The target is the septation protein SpoVG family protein from Planctomycetota, or possibly one domain of it.

Target sequence: MIDLTDLRFTSAPPHLRASGLLGWVRFVTLDGLVIDGVGVRRTREGIFALSFPERTSRDGTRHAIVRPVDDRTRREIEDAVFDALDIDPEEVQP

Starting nanobody, numbered sequentially along the chain: QVQLVESGGGLVQVGGSLRLSCVVSGSPVSNLETGWYRQAPGKRREMVADINSDGRITYAGSVKGRFTISRDNAKKTSYLQMNNVKPEDTGVYYCRLLLVRDYWGQGTQVTVSS

Co-folded model of the target and the binder:
Amino acid sequence: MIDLTDLRFTSAPPHLRASGLLGWVRFVTLDGLVIDGVGVRRTREGIFALSFPERTSRDGTRHAIVRPVDDRTRREIEDAVFDALDIDPEEVQP
Amino acid sequence: QVQLVESGGGLVQVGGSLRLSCVVSGSPVSNLETGWYRQAPGKRREMVADINSDGRITYAGSVKGRFTISRDNAKKTSYLQMNNVKPEDTGVYYCRLLLVRDYWGQGTQVTVSS
């Protein structure tokens, strides 16, 4: 579980925010792991999502460095982070 | 439900000091990027001081050396210490917070009198 008392947000520069990358979050797990560099994105349709850090292998394949284990876990992390950032996905309209 | 509440404004004599406070509620983010802006009648709102998420501070040239911005992340509070105030410092002072969007307080009036 993430530690909301140590959640940090770094805003992206204006040209990236215009393209939908709003910034990055850093949080600490209850077991003491720092998870950093998690992107906060908004699509043109107004849908918010977290983009977990990846590396790219030599053949161009992307591999997650860290990611939620399943979709339910992803939603739990996203709900907590978006609430902390004052994002209400139910109020977003096309 | 992010809200910003400024306080500490009022009447101050030229050369005096005043301390403004801005309390941020509705976000548990610990490294809030905050700033202070001001607006005199008939003029555009201008930046006075800013602390980014890394804690780096930027001042407008007109206040450098006289004003000091600081923050207390545990209390979610940003401060603007105004020293050696001048008549041109008169205006409404607004607290700004940058998260996924900008948030602004209602503003607090500072009036510098001779």

All structures and effects described here come from a prediction model, and no binding has been measured.

What happens when the binder takes two swaps, Asn31 to Thr in CDR1 and Leu98 to Phe in CDR3? The modelled interface deteriorates. In the starting design, Asn31 lies against target Arg8 and hydrogen-bonds to the backbone of Phe9, while Leu98 rests on the same strand at Ser11. The mutant cannot be placed reliably, so neither swap can be singled out.

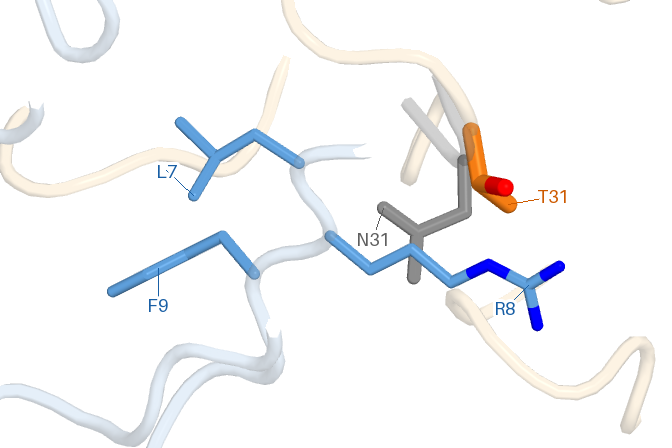
Asn31 to Thr beside target Leu7, Arg8 and Phe9, with the old side chain gray, the new one orange and target residues blue. Throughout, dashed lines are the polar contacts of just the one model drawn; a bond that most other predictions lack is treated as absent in the text.

How does the binder fare with Asn31 to Arg and, in CDR3, Tyr103 to Trp? Predicted affinity falls sharply. Arg31 could be repelled by target Arg8, and Trp lacks the hydroxyl with which Tyr103 can hydrogen-bond to target Asp86. With no dependable model of the complex, both explanations are conjecture.

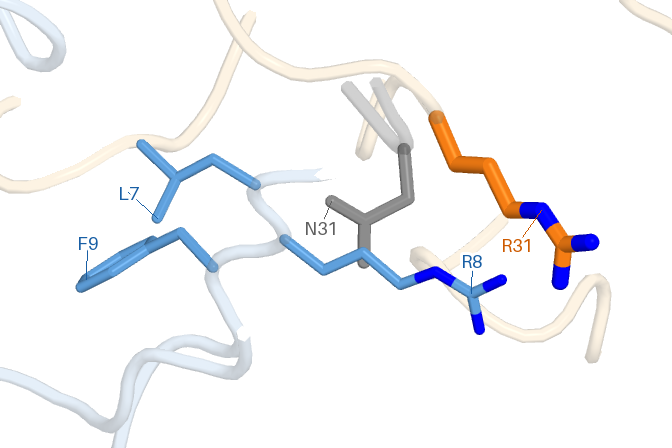
Asn31 to Arg near target Leu7, Arg8 and Phe9.

What does Ser53 to Trp do in CDR2? Predicted affinity stays about level. Ser53 only grazes target Phe9 and Thr10, whereas the large ring reaches target Pro13. Binder Glu33 loses its hydrogen bond to target Ser11, so gains and losses may cancel. The starting design remains the current lead.

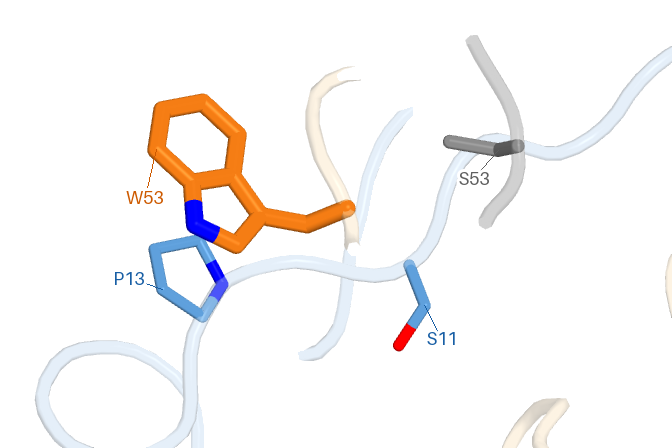
Ser53 to Trp with target Ser11 and Pro13, the old binder overlaid on the new pose.

What follows from Ser30 to Asp in CDR1 with Arg101 to Pro in CDR3? The mutant is expected to be a much weaker binder, and its position is uncertain. In the current lead, Ser30 hydrogen-bonds to the backbone of target Leu7, and Arg101 forms a salt bridge with target Asp86. Proline removes that charge and constrains the loop, though Asp30 may also be responsible.

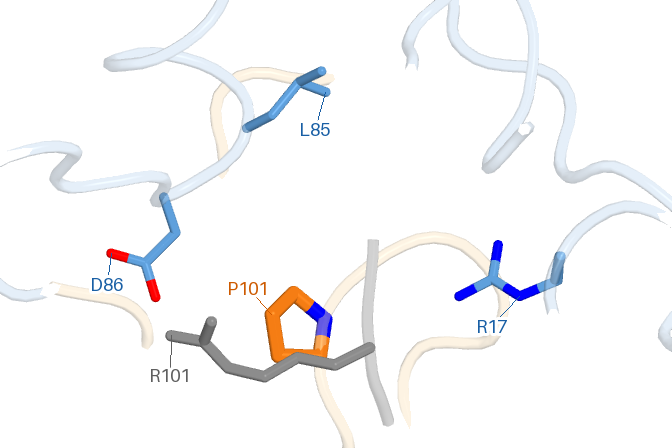
Arg101 to Pro, overlaid on the earlier pose, with target Arg17, Leu85 and Asp86.

Suppose the binder carries Ser30 to Ile and Tyr103 to Leu: what then? It comes out behind in the prediction. Both swaps remove hydroxyls, from residues that bond to target Leu7 and Asp86 respectively. The model settles on no clear arrangement, leaving the cause open.

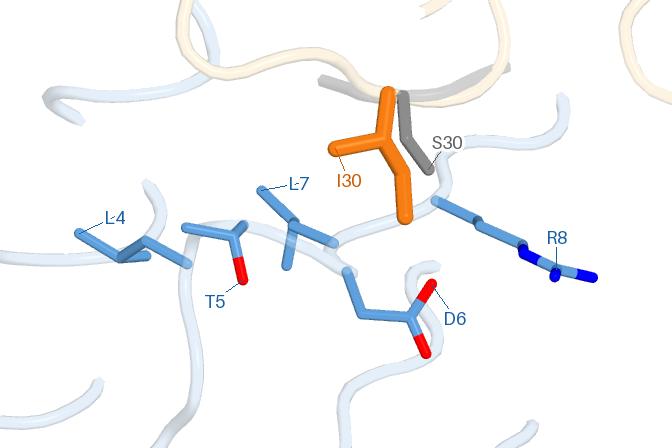
Ser30 to Ile, overlaid on the earlier pose, beside target Leu4 through Arg8.

What is the effect of Leu99 to Trp with Tyr103 to Asp, both in CDR3? The modelled interface deteriorates severely, with no trustworthy placement. Leu99 normally nestles against target Phe9 and Leu85, where Trp may be too bulky, and Asp103 would bring a negative charge toward target Asp86.

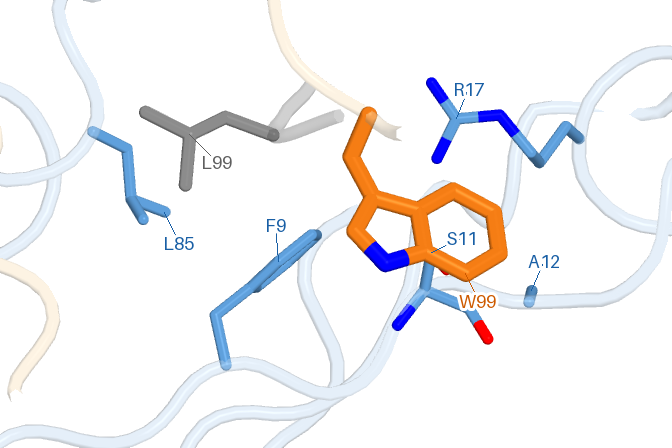
Leu99 to Trp, overlaid on the earlier pose, near target Phe9, Arg17 and Leu85.

Where do the CDR1 swaps Pro28 to Lys and Val29 to Ile leave the binder? Predicted affinity rises greatly. Val29 only brushes target Leu7, Arg8, Phe9, Ala84 and Leu85, but Ile, one carbon larger, packs against them all, bridging the strand and a helix. Lys28 has less contact with target Ala84 than Pro did, and binder Arg101 shifts its salt bridge from target Asp86 to Glu91. Filling this largely hydrophobic patch is a plausible cause, although the swaps arrive together. This mutant becomes the current lead.

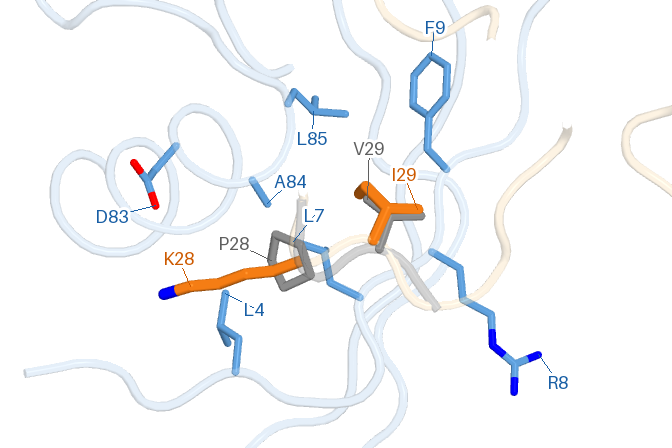
Val29 to Ile and Pro28 to Lys among target Leu7, Arg8, Phe9, Ala84 and Leu85.

What does Tyr103 to Arg do to the current lead? It yields what is expected to be a weaker binder. Arg forms a salt bridge with target Asp86, but the ring's packing and hydrogen bond there disappear, as does a backbone hydrogen bond from binder Val2 to Asp86. Opposite charge apparently does not make up for Tyr's fit.

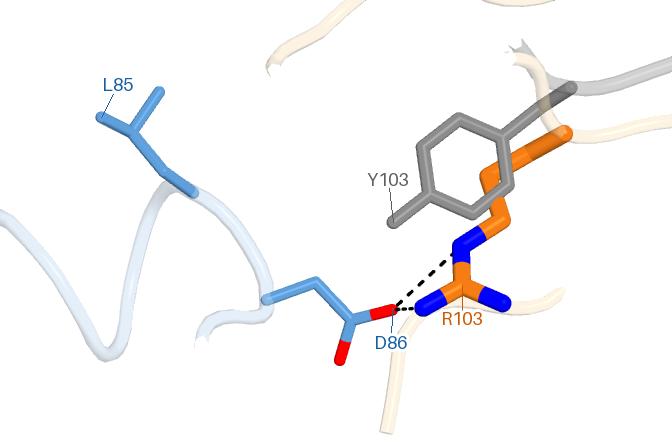
Tyr103 to Arg beside target Leu85 and Asp86.

How does Leu99 to His turn out? This mutant comes out far behind in the prediction. His keeps the backbone hydrogen bond to target Arg17 but leans on target Leu85 instead of Phe9, and binder Ser27 loses its bond to target Ala84. A flat, polar ring probably suits this greasy spot less well than Leu.

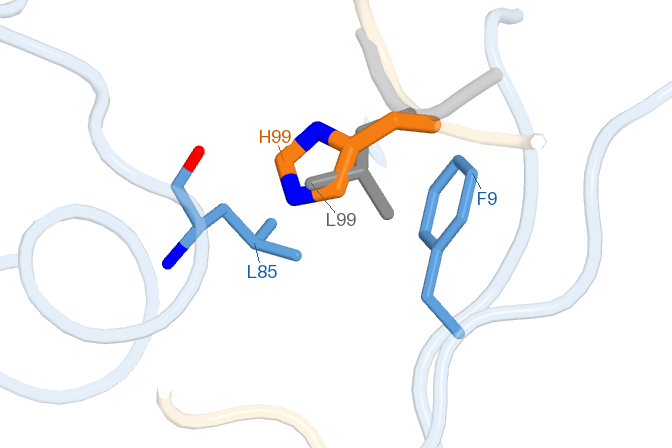
Leu99 to His with target Phe9 and Leu85.

What about Ser30 to Tyr? The modelled interface improves. Ser's side-chain hydrogen bonds to target Asp6 and Leu7 go, but the backbone-to-backbone bond with Leu7 survives, and the ring packs on target Arg8. Aromatic rings lie well against arginine, which may explain the gain, and binder Leu99 also regains contact with target Leu85. Tyr30 joins the current lead.

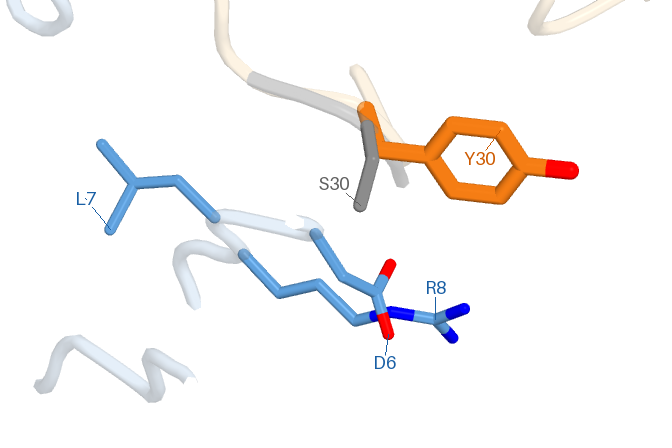
Ser30 to Tyr beside target Asp6, Leu7 and Arg8.

What does Tyr103 to Asp do on its own? Predicted affinity falls steeply. Where Tyr packed on and bonded to target Asp86, the short acid makes no lasting contact. Losing the ring and pairing like charges probably both hurt.

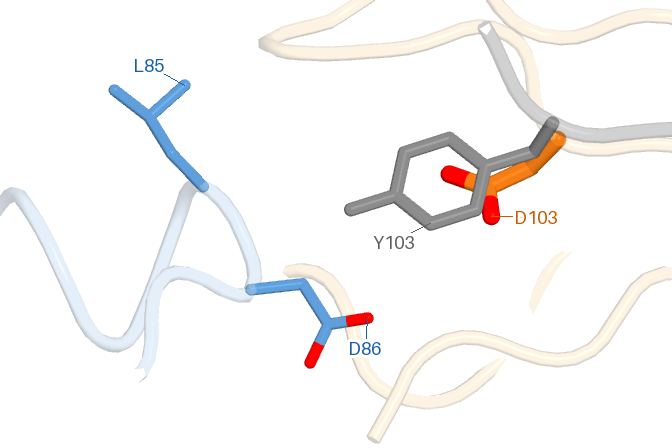
Tyr103 to Asp near target Leu85 and Asp86.

How does the binder respond to Leu99 to Tyr? The modelled interface deteriorates badly. The backbone bond to target Arg17 persists, but packing on target Leu85 is lost, and binder Val2 and Ser27 give up their bonds to target Asp86 and Ala84. Together with the His and Trp mutants, this suggests that rings fit poorly here.

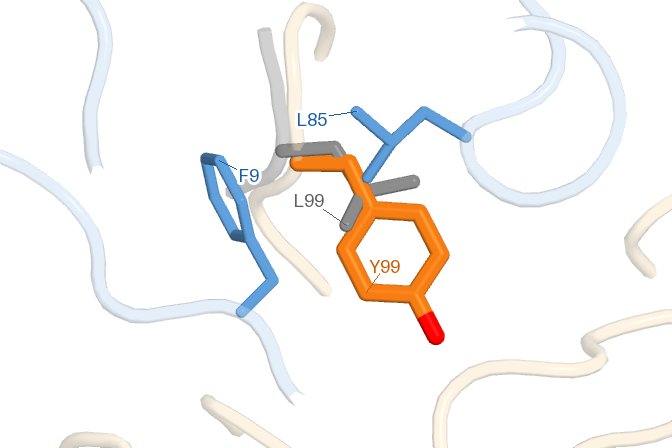
Leu99 to Tyr with target Phe9 and Leu85.

What happens with Ile29 to Val, which restores the original residue? A much weaker binder is expected. Ile spans target Leu7, Arg8, Phe9, Ala84 and Leu85, while Val packs only on Phe9. Since Lys28 stays in place, this isolates the value of Ile's extra carbon and suggests that it drove much of the earlier paired gain.

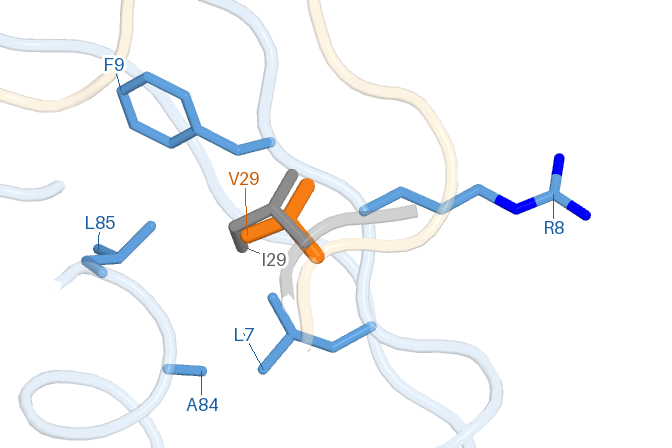
Ile29 to Val among target Leu7, Arg8, Phe9, Ala84 and Leu85.

What comes of Leu98 to Tyr with Val100 to Tyr in CDR3? Predicted affinity falls. Tyr98 only skims target Ser11, where Leu packed. Tyr100 retains Val's contacts with target Leu22, Phe48 and Ile87 but loses Leu85, and binder Arg101 lets go of target Asp86 and Glu91. The added bulk may displace the loop, though either ring could be the cause.

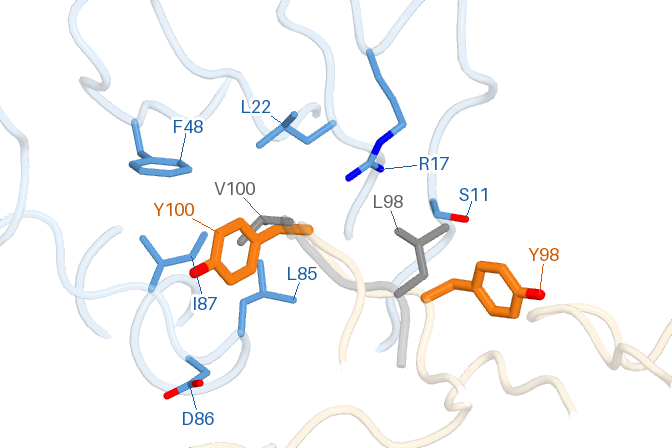
Val100 to Tyr and Leu98 to Tyr with target Ser11, Leu22, Phe48, Leu85 and Ile87.

And Val100 to Met with Tyr103 to Glu? In the prediction this mutant lands far behind, without a convincing position on the target. Met replaces a compact side chain in the target's hydrophobic pocket, and Glu would face target Asp86. The Asp103 result makes the acid a suspect, but Met is untested alone.

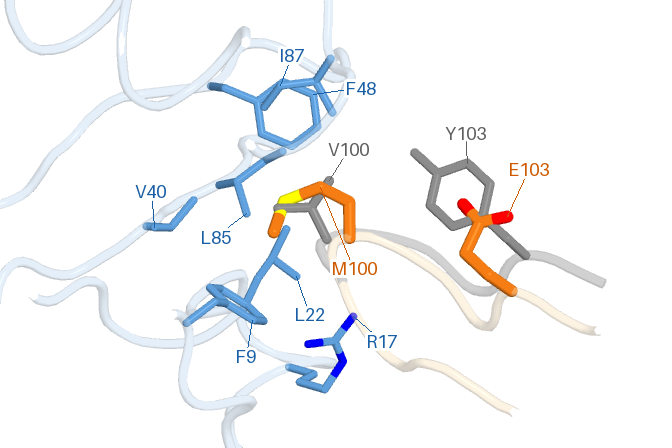
Val100 to Met and Tyr103 to Glu, with target Phe9, Leu22, Phe48, Leu85 and Ile87 drawn.

What do Ser27 to Asp in CDR1 and Leu98 to Gln in CDR3 produce? Predicted affinity drops a long way. Gln98 adds a hydrogen bond to target Ser11 and packs on Arg17. However, Asp27 cannot donate the hydrogen bond that Ser's hydroxyl can offer the backbone of target Ala84, and binder Ile29 pulls away from target Leu7, Arg8 and Phe9. The loosening of CDR1 seems to outweigh the new contacts.

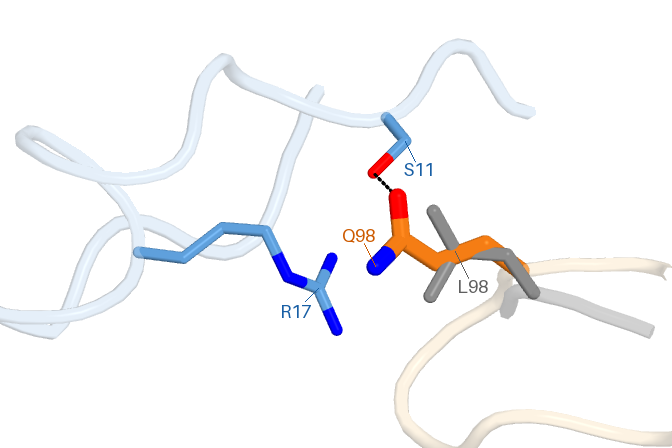
Leu98 to Gln beside target Ser11 and Arg17.

What if the swaps are Ser27 to Thr and Leu98 to Ile? The mutant comes out ahead in the prediction. Thr keeps a hydroxyl and the bond to target Ala84, while Ile98 touches target Ser11 more lightly than Leu did. Binder Glu33 and Ser53 gain hydrogen bonds to target Ser11 and Thr10, but these also appear in some losing mutants, so the contacts do not fully explain the gain. Both swaps pass into the current lead.

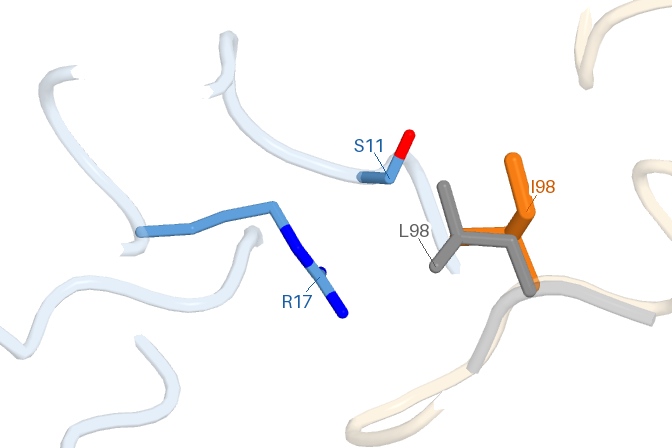
Leu98 to Ile beside target Ser11 and Arg17.

What results from Glu33 to Asp in CDR1 with Ser53 to Lys in CDR2? The modelled interface deteriorates greatly. Glu33 bonds to both the side chain and backbone of target Ser11, which the shorter Asp hardly reaches. Lys53 still packs on target Thr10 but loses Ser's hydrogen bond. Either loss could weaken the hold on this strand.

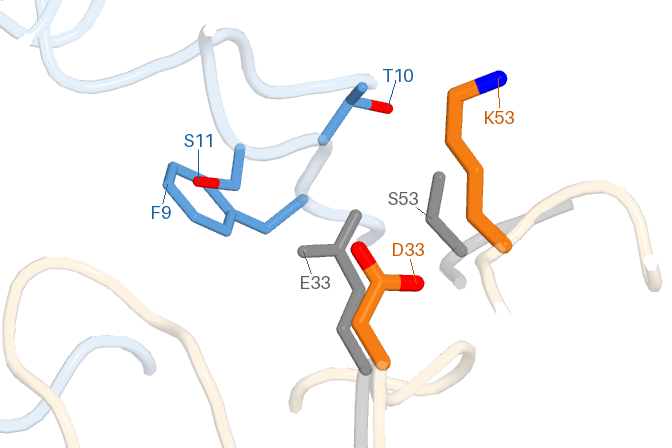
Glu33 to Asp and Ser53 to Lys along target Phe9, Thr10 and Ser11.

The best design overall carries Thr27, Lys28, Ile29, Tyr30 and Ile98. Its interface is modelled with confidence, and it is predicted to bind far more strongly than the starting nanobody.

Final sequence: QVQLVESGGGLVQVGGSLRLSCVVSGTKIYNLETGWYRQAPGKRREMVADINSDGRITYAGSVKGRFTISRDNAKKTSYLQMNNVKPEDTGVYYCRLILVRDYWGQGTQVTVSS

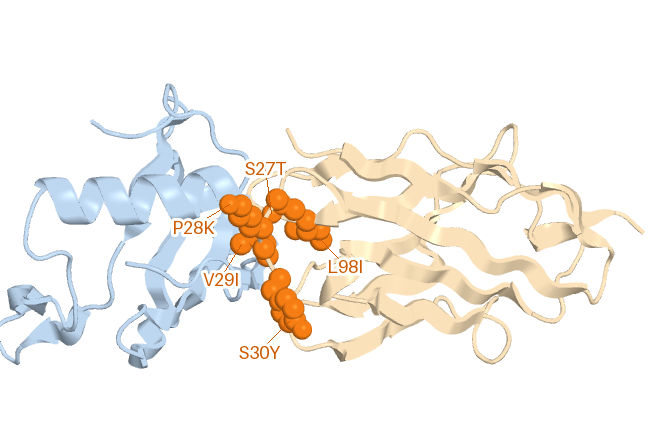
The final complex, with the target pale blue, the binder pale orange and the changed side chains as orange spheres.

Against this target, the predictions favor closely fitted aliphatic side chains: binder Ile29 between the target's Phe9 strand and the helix bearing Ala84 and Leu85, Leu99 beside it, and Val100 against target Leu22, Phe48, Leu85 and Ile87. Along the strand, they favor binder Tyr30 lying on target Arg8, with Asn31, Glu33 and Ser53 hydrogen-bonding to target Phe9, Ser11 and Thr10 respectively. On the other side, they favor a small hydroxyl-bearing residue at binder position 27 for target Ala84, Arg101 near target Asp86 and Glu91, and Tyr103 against Asp86. The clearest things to avoid are shrinking Ile29, putting a ring at binder position 99 and placing a charge, especially a negative one, at 103. The preferences at binder positions 27, 31, 33, 53, 98, 100 and 101 are less certain, because they rest mostly on paired swaps.